# Fitting an antibody to a bacterial nucleotidyl transferase domain

A phenylalanine at the start of a short helix, beside a proline-rich loop, marks this site on a bacterial polymerase nucleotidyl transferase domain-containing protein. The binder is an antibody Fv. All structures and binding effects described here are predicted by computation, and none has been measured.

Target sequence: MQRRRRAPLSLAELRTVFRPFCEKYRIRRLEVFGSAAKGRATHESDVDLLVTLDESKAAAASDLLEMAGEAEELVGAPVDFVLRPSLEKSPNPFAREEILASAVCLYGS

Starting design: VH: DVKLQESGGGLVQPGGSLKLSCAASGFTFSDYSMSWVRQTPEKRLEWVAYIRDDGSKTYYPDTVKGRFTISRDNAKNTLYLQMNSLKEDTAMYYCARNKLLSRGSVIMYVWGAGTTVTVSS VL: DIQMTQSPSSLSASLGGKVTITCKASQDINKYLAWYQHKPGKGPRLLIHYANKLEPGIPSRFSGSGSGRDYSFSISNLEPEDIATYYCLQYYAPWTFGGGTKLEIK

Structure prediction before any mutation:
């Protein structure tokens, strides 16, 4: 996927652009973490997303690729998807605690 | 330029205490989790402390837990390591700025040049 | 704790040659493995993460591979600046390093 260089979206803009995306993919909860969540994103920053899918759905690799590609088009920057259940099961507390503490909700509850 | 500079190393007796400092410049210190890593005389690397960007959480391996305390002063851009009850702790001590990586990972990314701690025999 | 067994502990190779270093984890680490270069008087430098992803600015003559418990790191077209000690790090669980490999060039 190609990186794009444009102004980073604000949290309000991220909520707006991702609402129909989450409805389309039936995402239960979408959060942003890292530089975007801290309000320190630059035009070179990745957008880091923490995703909770509907419990009745299993994520397929092809679905995640489609979601990532569409998300990158929406934000104009590279996107990293992290599944929240996978993070919560991580045996490494450093990343788990750091990400969960900084995550800001974009969609759902 | 991103720079980390450790200080406070020296010679200390067994059972003694020492406090290391790491001065940070060239970046927004309060945005990054930090860690301390040591290199033993046998040239082995061992992580010894982790602290979150706001200082609210710390982690230690069992080898130093209860004896070492990591702390930070974000107003002074300084990281600390308080080392008590020193014993098999002779090493070069590095401070490191951590980085979030893809797939929800964190590792040490920017390192200082280190400061030497010698626990006398 | 996840133990990392790194081999060899030291090696010597000719300029322009190729070397390979291995790390074996005591359990599956799902490619959460990094390689660092360490030169005396400096802090370690991250070369590779996620087993095979080169960091920005690292020459393509450095490479990594592996999965599960078994990982390899190679340097091709050896240059004098490659004299260093190399370490693997697993970051699947609380960080543990391999024992290091001292590289000399002859």
């Amino acid at each position: 996927m190609q990186r794009r260089r444009r102004a980073p979206l604000s949290l309000a803009e991220l909520r707006t652009v991702f609402r129909p995306f989450c409805e389309k993919y039936r995402i239960r909860r979408l959060e942003v973490f890292g530089s975007a969540a801290k309000g320190r994103a630059t035009h070179e920053s990745d957008v880091d997303l923490l995703v909770t899918l509907d419990e009745s759905k299993a994520a397929a690799a092809s679905d995640l690729l489609e979601m990532a590609g569409e998300a990158e088009e929406l934000v104009g920057a590279p996107v990293d998807f992290v599944l929240r259940p996978s993070l919560e099961k991580s045996p490494n507390p450093f990343a788990r605690e750091e990400i969960l503490a900084s995550a800001v909700c974009l969609y759902g509850s | 330029d991103v720079k980390l500079q450790e200080s406070g190393g020296g010679l200390v007796q067994p059972g003694g205490s020492l406090k290391l400092s790491c001065a940070a410049s060239g970046f927004t210190f309060s945005d990054y989790s930090m860690s301390w890593v040591r290199q033993t005389p046998e040239k082995r690397l061992e992580w010894v402390a982790y602290i979150r960007d706001d200082g609210s959480k710390t982690y230690y391996p069992d080898t130093v837990k209860g004896r070492f305390t990591i702390s930070r002063d974000n107003a002074k851009n300084t990281l600390y390591l308080q080392m008590n009850s020193l014993k098999e702790d002779t090493a070069m001590y590095y401070c490191a700025r951590n980085k979030l990586l893809s797939r929800g990972s964190v590792i040490m990314y920017v390192w200082g040049a280190g400061t030497t701690v010698t626990v006398s025999s | 704790d996840i133990q990392m067994t790194q081999s060899p502990s030291s090696l010597s190779a000719s300029l322009g040659g190729k070397v390979t270093i291995t790390c074996k984890a005591s359990q599956d680490i799902n490619k959460y493995l990094a390689w660092y270069q360490h030169k005396p008087g400096k802090g370690p430098r991250l070369l590779i993460h996620y087993a095979n992803k080169l960091e920005p600015g690292i020459p393509s003559r450095f490479s990594g591979s592996g999965s599960g418990r078994d990982y390899s790191f190679s340097i091709s077209n050896l240059e004098p600046e490659d004299i260093a000690t190399y370490y693997c790090l697993q970051y699947y669980a609380p960080w543990t390093f391999g024992g290091g490999t001292k590289l000399e060039i002859k």

Numbering runs sequentially along each chain. Binder residues carry VH or VL, and all others belong to the target.

At the start, Phe94 lies against VH Trp47, VH Tyr50, VH Tyr59 and VL Trp95, while CDR-L3 follows the loop from Pro91 to Pro93. Glu98 hydrogen-bonds to VH Ser33 and VH Tyr50. VH Asp31 and VH Asp53 meet the basic Arg40 and Lys38, and CDR-H3 reaches Asp80, Ala95 and Ile99. Each mutant is made from, and compared with, the working design, the best so far.

## Mutant 1

Problem: Should we prioritize VH S33D, Y50F and R52L?

Solution: No, predicted binding falls sharply. No reliable pose emerges, so the new contacts are unknown. The first two mutations remove hydroxyls that bond to Glu98, and the aspartate may also repel it.

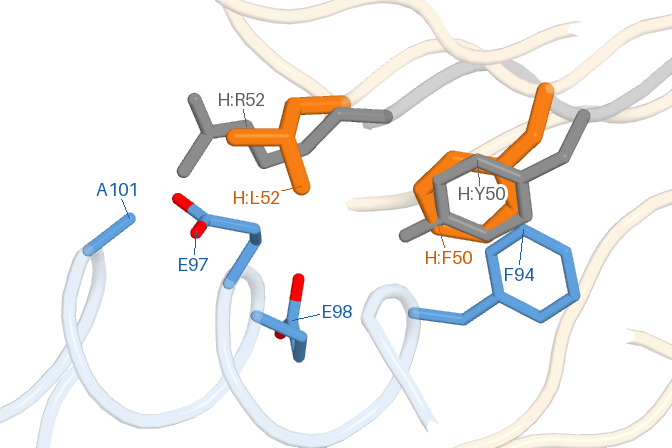
VH R52L and Y50F near target Phe94, Glu97 and Glu98, with old side chains gray, new ones orange and target residues blue. Throughout, dashed lines are the polar contacts of just the one model drawn; the description keeps to bonds found in a majority of the models.

## Mutant 2

Problem: How do VH Y59F and VL Y92F change binding?

Solution: They leave predicted binding about as it is, and neither is kept. VH Phe59 still covers Pro93 and Phe94 and adds Glu97, while VL Phe92 stays on Pro91. The rings appear to matter more than their hydroxyls.

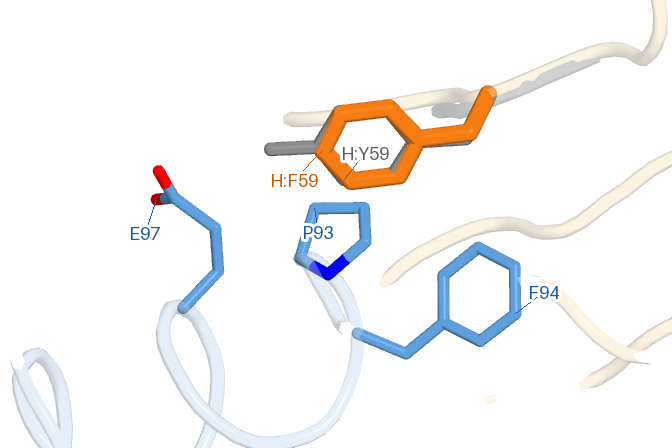
VH Y59F with target Pro93, Phe94 and Glu97.

## Mutant 3

Problem: What do VH L100H, VH S105I and VL Y92E do to affinity?

Solution: They greatly reduce predicted affinity, and the complex cannot be modelled with confidence. Polar groups replace the leucine on Ile99 and the ring on Pro91, plausibly costing nonpolar contact. The CDR-H3 serine only grazed Ala95.

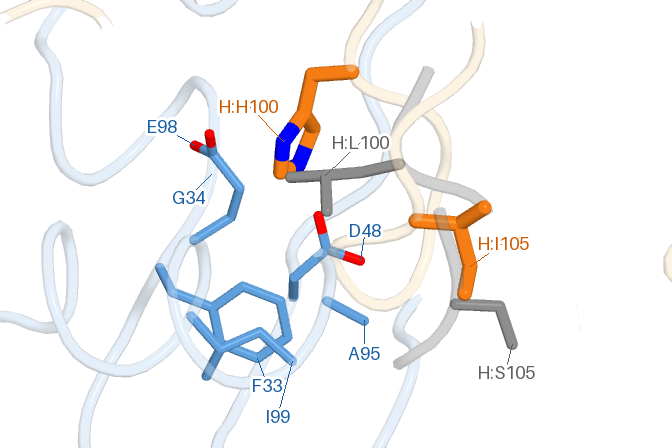
VH L100H and S105I near target Phe33, Ala95 and Ile99.

## Mutant 4

Problem: Does the mutant with VH S33Y, VH L100N and VL W95V bind more tightly or more loosely?

Solution: Far more loosely, by prediction, with no dependable pose. Valine probably cannot cover Phe94 as tryptophan does, asparagine suits Ile99 poorly, and tyrosine may crowd Glu98.

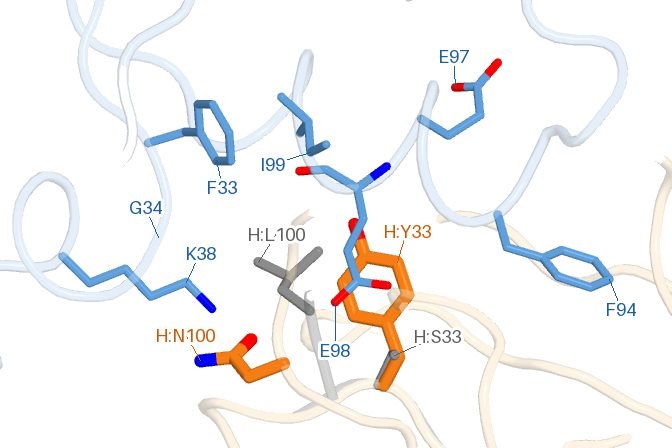
VH L100N and S33Y, laid onto the earlier design's pose, near target Phe94, Glu98 and Ile99.

## Mutant 5

Problem: Are VH L100T and VL A93Q worth prioritizing?

Solution: No, predicted binding falls. The shorter threonine touches Phe33 instead of Ile99. VL Gln93 preserves both the Pro91 contact and the backbone hydrogen bond to Asn92, so the clearer change is in CDR-H3, though either mutation could be responsible.

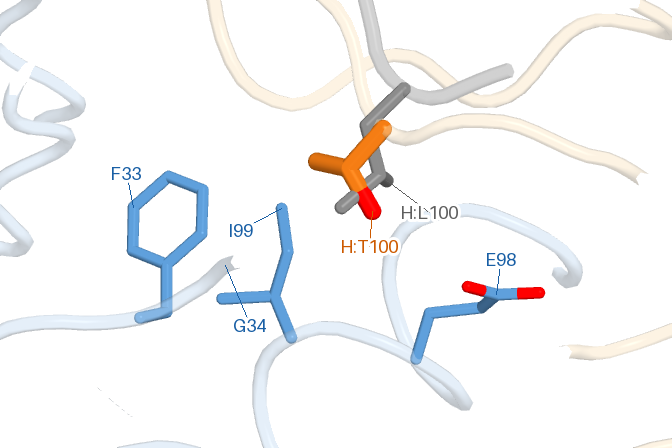
VH L100T with target Phe33, Glu98 and Ile99.

## Mutant 6

Problem: How does binding respond to VH S102R and R103P?

Solution: Predicted binding hardly moves, and the working design stands. VH Arg102 forms a salt bridge with Glu72, bonds to the Val79 backbone and rests on Asp80. The proline loses its predecessor's backbone bond to Asp80, so gain and loss may cancel.

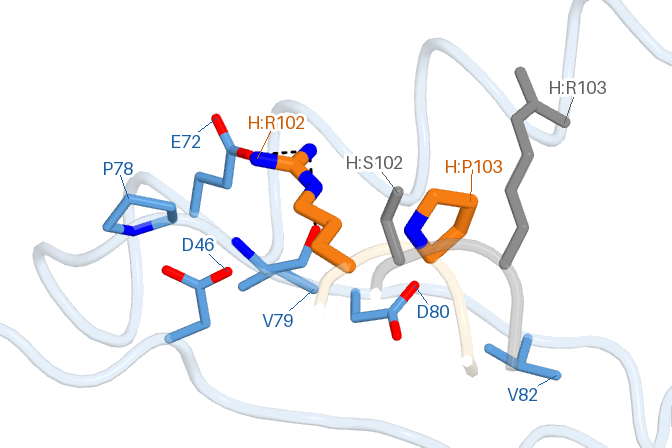
VH S102R and R103P near target Glu72, Val79 and Asp80.

## Mutant 7

Problem: What happens to affinity with VH D31E and VL Y91L?

Solution: It is predicted to drop. Glutamate keeps the salt bridge with Arg40, but the backbone bond to Lys38 goes. VL Leu91 still bonds to Asn92, while VL Ala93 no longer does. Similar side chains can apparently unsettle backbone contacts.

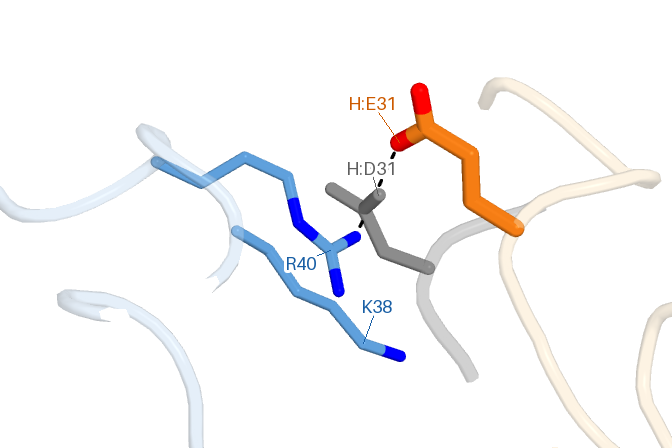
VH D31E with target Lys38 and Arg40.

## Mutant 8

Problem: Do VH R52L and G104L tighten or loosen binding?

Solution: Neither; the mutant is predicted to bind about as well and is set aside. VH Leu52 settles against Glu97, Glu98 and Ala101, and VH Leu104 against Val82, Ser86 and Leu87. The old residues only brushed the target, so more contact need not mean a better design.

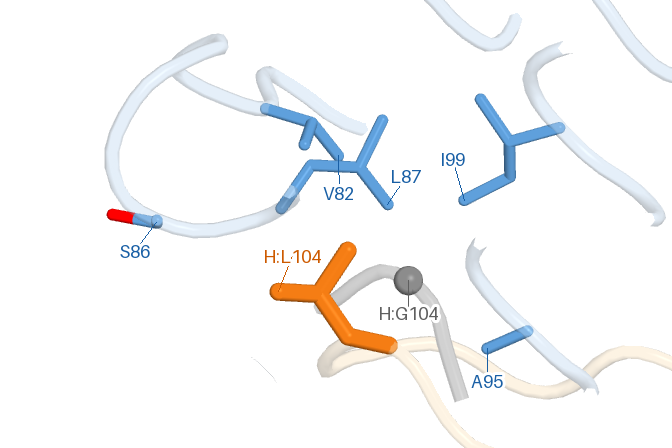
VH G104L near target Val82, Ser86 and Leu87.

## Mutant 9

Problem: Should VH S33T and Y59P be a priority?

Solution: No, predicted binding falls steeply, and the pose is uncertain. Proline removes the ring over Pro93 and Phe94 and may distort CDR-H2. Threonine retains a hydroxyl but adds bulk beside Glu98.

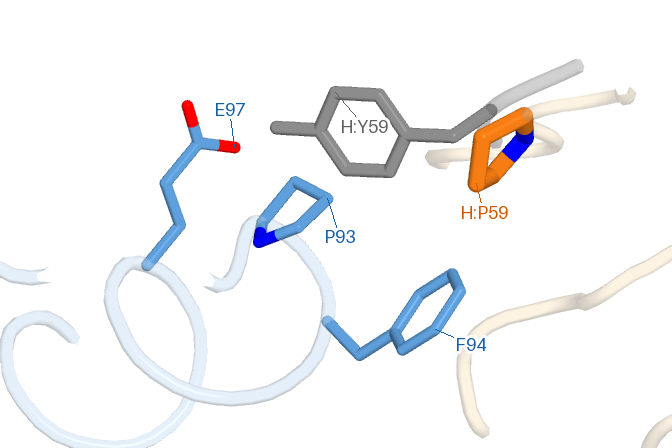
VH Y59P with target Pro93, Phe94 and Glu97.

## Mutant 10

Problem: How do VH S105F, VL A93Y and VL P94T alter binding?

Solution: They erode predicted binding. VL Tyr93 spreads over Pro91 and Pro93 but loses the backbone bond to Asn92, and VL Thr94 adds Phe94 to its Pro93 contact. VH Phe105 merely skims Asn92. Neighbours let go of Pro91, Ala95 and Ile99, suggesting that the added bulk shifts the fit.

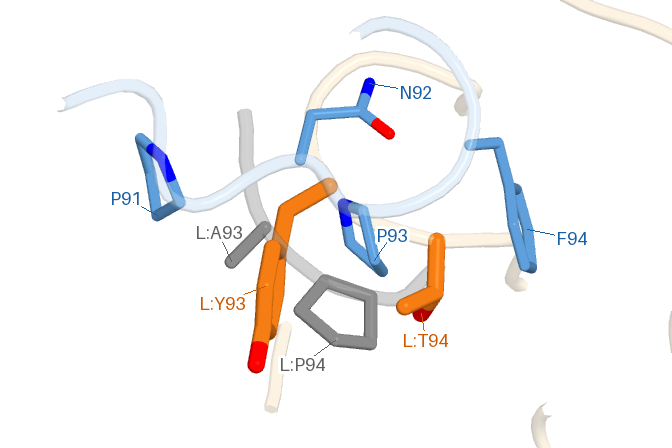
VL P94T and A93Y with target Pro91 through Phe94.

## Mutant 11

Problem: What do VH D31E, VL Y91S and VL A93F do to affinity?

Solution: They reduce predicted affinity. VL Ser91 keeps its backbone bond to Asn92, but VL Phe93 gives up its own and moves off Pro91 toward Phe94. VH Glu31 retains only the Arg40 salt bridge, and bonds to Lys38 and Asp80 vanish. The large ring may be displacing the interface.

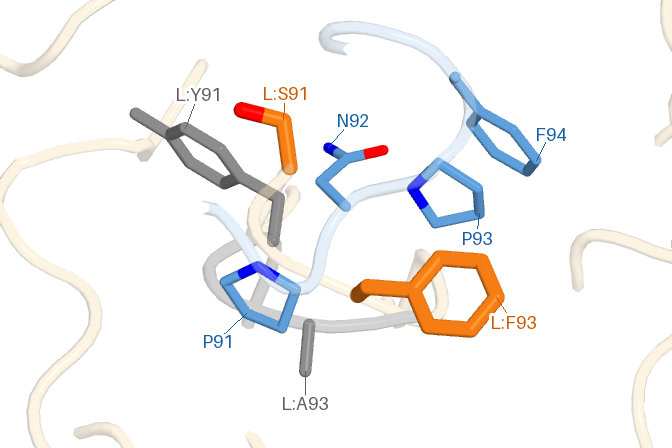
VL A93F and Y91S with target Pro91 through Phe94.

## Mutant 12

Problem: Is binding tighter or looser with VH K57R, VH S105Y and VL Y91F?

Solution: Looser, in the model. VH Arg57 gains a salt bridge with Glu97, VH Tyr105 lies on Asn92 and Ala95, and VL Phe91 keeps its backbone bond. However, other CDR-H3 residues release Asp80, Ala95 and Ile99, perhaps pushed aside by the tyrosine.

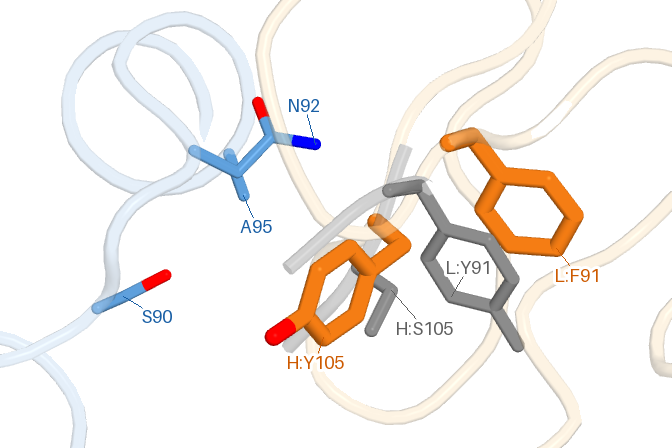
VH S105Y and VL Y91F near target Ser90, Asn92 and Ala95.

## Mutant 13

Problem: Should we prioritize VH D31Y and L100R?

Solution: Yes, predicted binding rises, and this becomes the working design. VH Arg100 trades packing on Ile99 for a salt bridge with Glu98, despite approaching the positive Lys38. VH Tyr31 lies against Arg40 and makes a backbone bond to it, while VH Asp53 takes over the salt bridge there. Glu98 loses its bonds to VH Ser33 and VH Tyr50, which the arginine may make up for.

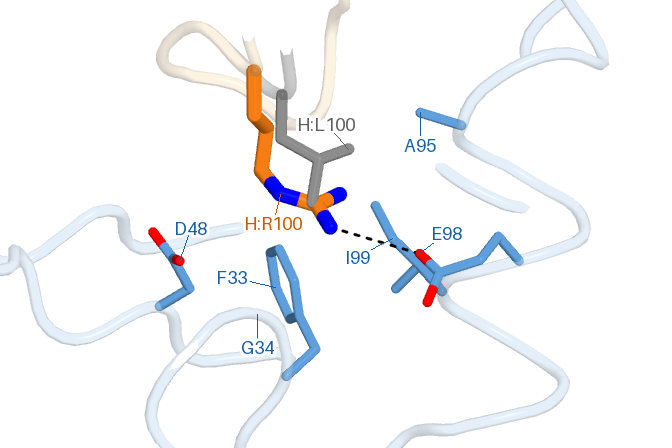
VH L100R near target Asp48, Glu98 and Ile99.

## Mutant 14

Problem: How do VH R52F, S105Q and V106I change binding?

Solution: They boost predicted binding, and all are carried forward. VH Phe52 covers Glu97 as well as Glu98, probably using their nonpolar stems. VH Ile106 keeps valine's hold on Phe94 and Ala95, and VH Gln105 makes only glancing contact. VH Arg100 now meets Phe33 and clears Lys38. No single mutation can be credited.

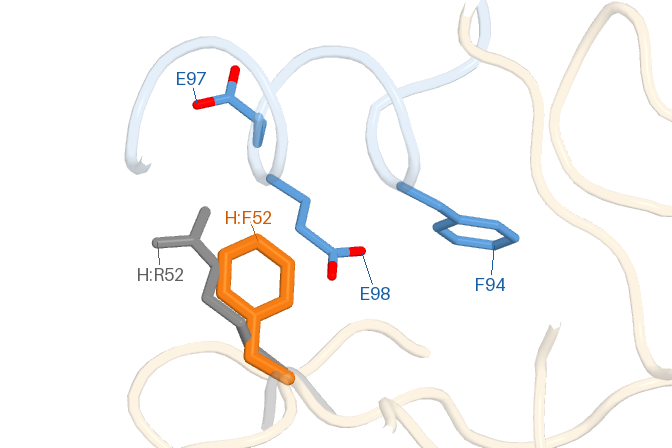
VH R52F with target Phe94, Glu97 and Glu98.

## Mutant 15

Problem: What becomes of affinity with VH Y31W, VH R100T and VL Y92D?

Solution: Predicted affinity plunges. Tryptophan still rests on Arg40, but threonine loses Phe33 and the Glu98 salt bridge, and aspartate scarcely reaches Pro91. Both of the latter side chains seem too short for their positions.

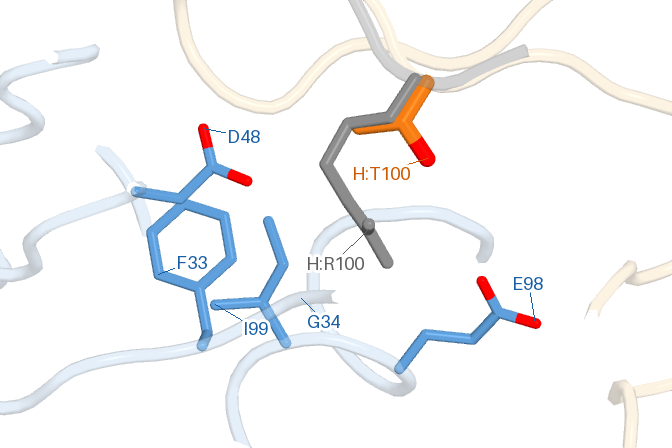
VH R100T near target Phe33, Asp48 and Glu98.

## Mutant 16

Problem: Do VH Y59F and L101R make binding tighter or looser?

Solution: Tighter, by prediction, and both join the working design. VH Phe59 keeps the tyrosine's contacts, and VH Arg101 makes no lasting contact where leucine brushed Asp80. Elsewhere, VH Arg100 adds a salt bridge with Asp48, and VH Asp53 no longer sits close to the like-charged Glu98. Any benefit from the new arginine is probably indirect.

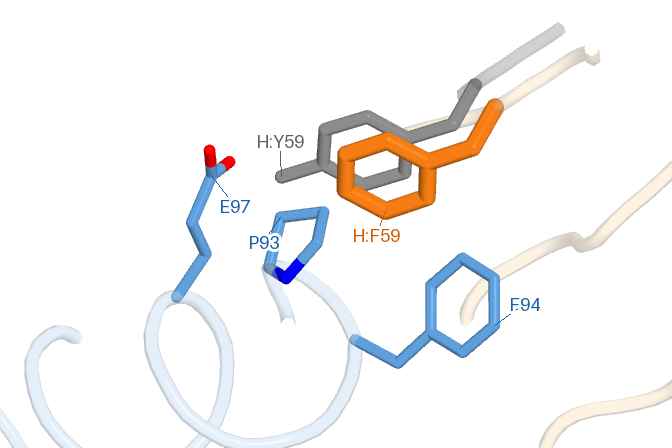
VH Y59F beside target Pro93, Phe94 and Glu97.

## Mutant 17

Problem: Do VH Y31P, VH Y50F and VL Y92I deserve priority?

Solution: No, predicted binding falls a long way. Proline still touches Arg40 and phenylalanine still touches Phe94, but isoleucine largely leaves Pro91. A flat ring may suit that proline best, although these contacts hardly explain so large a drop.

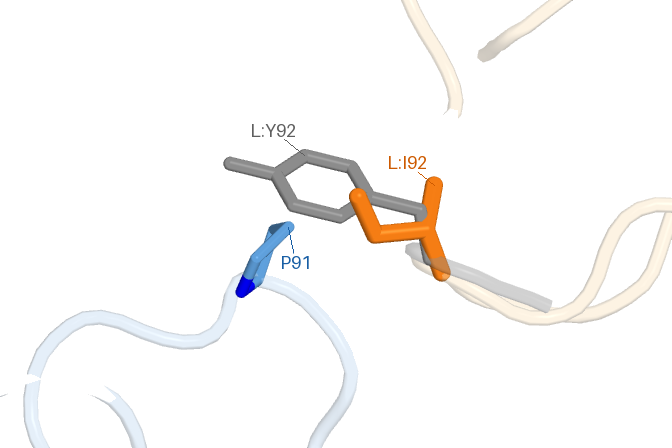
VL Y92I with target Pro91.

## Mutant 18

Problem: How do VH D53N and R100K affect binding?

Solution: They severely erode predicted binding. Neutral asparagine loses the salt bridges with Lys38 and Arg40. Lysine stays on Phe33 but bridges neither Asp48 nor Glu98, suggesting that arginine's reach and broad tip matter along with its charge.

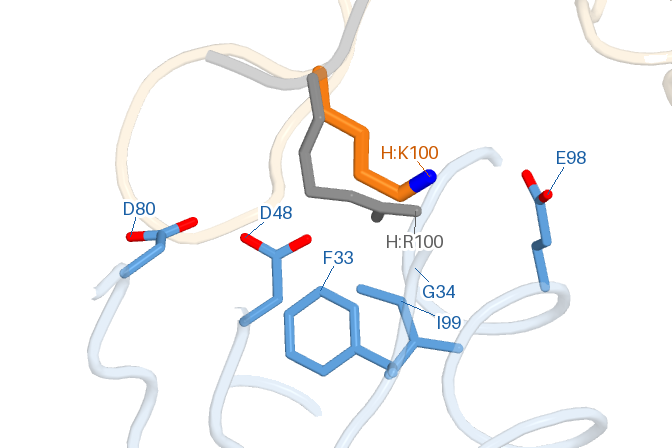
VH R100K near target Phe33, Asp48 and Glu98.

## What the target wants

The best design overall is mutant 16, carrying VH D31Y, R52F, Y59F, L100R, L101R, S105Q and V106I. It is predicted to bind far better than the start, with a confidently modelled interface.

Final design: VH: DVKLQESGGGLVQPGGSLKLSCAASGFTFSYYSMSWVRQTPEKRLEWVAYIFDDGSKTFYPDTVKGRFTISRDNAKNTLYLQMNSLKEDTAMYYCARNKRRSRGQIIMYVWGAGTTVTVSS VL: DIQMTQSPSSLSASLGGKVTITCKASQDINKYLAWYQHKPGKGPRLLIHYANKLEPGIPSRFSGSGSGRDYSFSISNLEPEDIATYYCLQYYAPWTFGGGTKLEIK

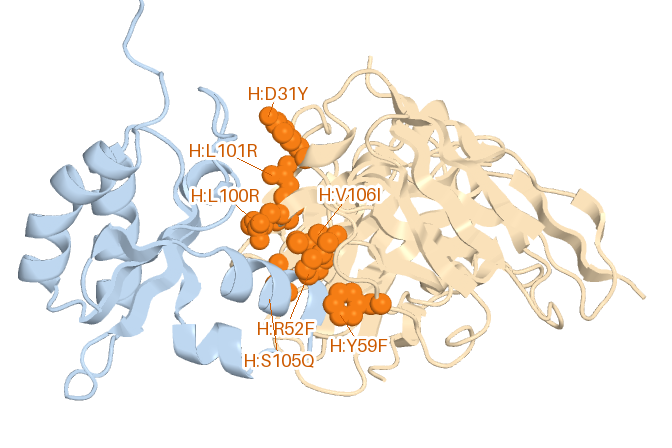
The whole final complex, with the target pale blue, the binder pale orange and side chains that differ from the start as orange spheres.

The predictions favor aromatic cover for Phe94, supplied by VH Trp47, VH Tyr50, VH Phe59 and VL Trp95. They also favor a ring at VL 92 against Pro91, with VL Tyr91, VL Ala93 and VL Pro94 preserving the fit along Asn92 and Pro93.

Around this core, they favor arginine at VH 100 for Asp48 and Glu98, and aspartate at VH 53 for Lys38 and Arg40. VH Tyr31 on Arg40, VH Phe52 and VH Lys57 at Glu97, VH Ile106 on Ala95, and CDR-H3 backbone bonds to Asp80 complete the interface.

The predictions disfavor larger residues at VH 33 or VL 93, aromatics at VH 105, non-aromatics at VL 92, loss of the VH Tyr50 hydroxyl, and short polar residues or lysine at VH 100. Because every mutant combines mutations, each preference remains an inference.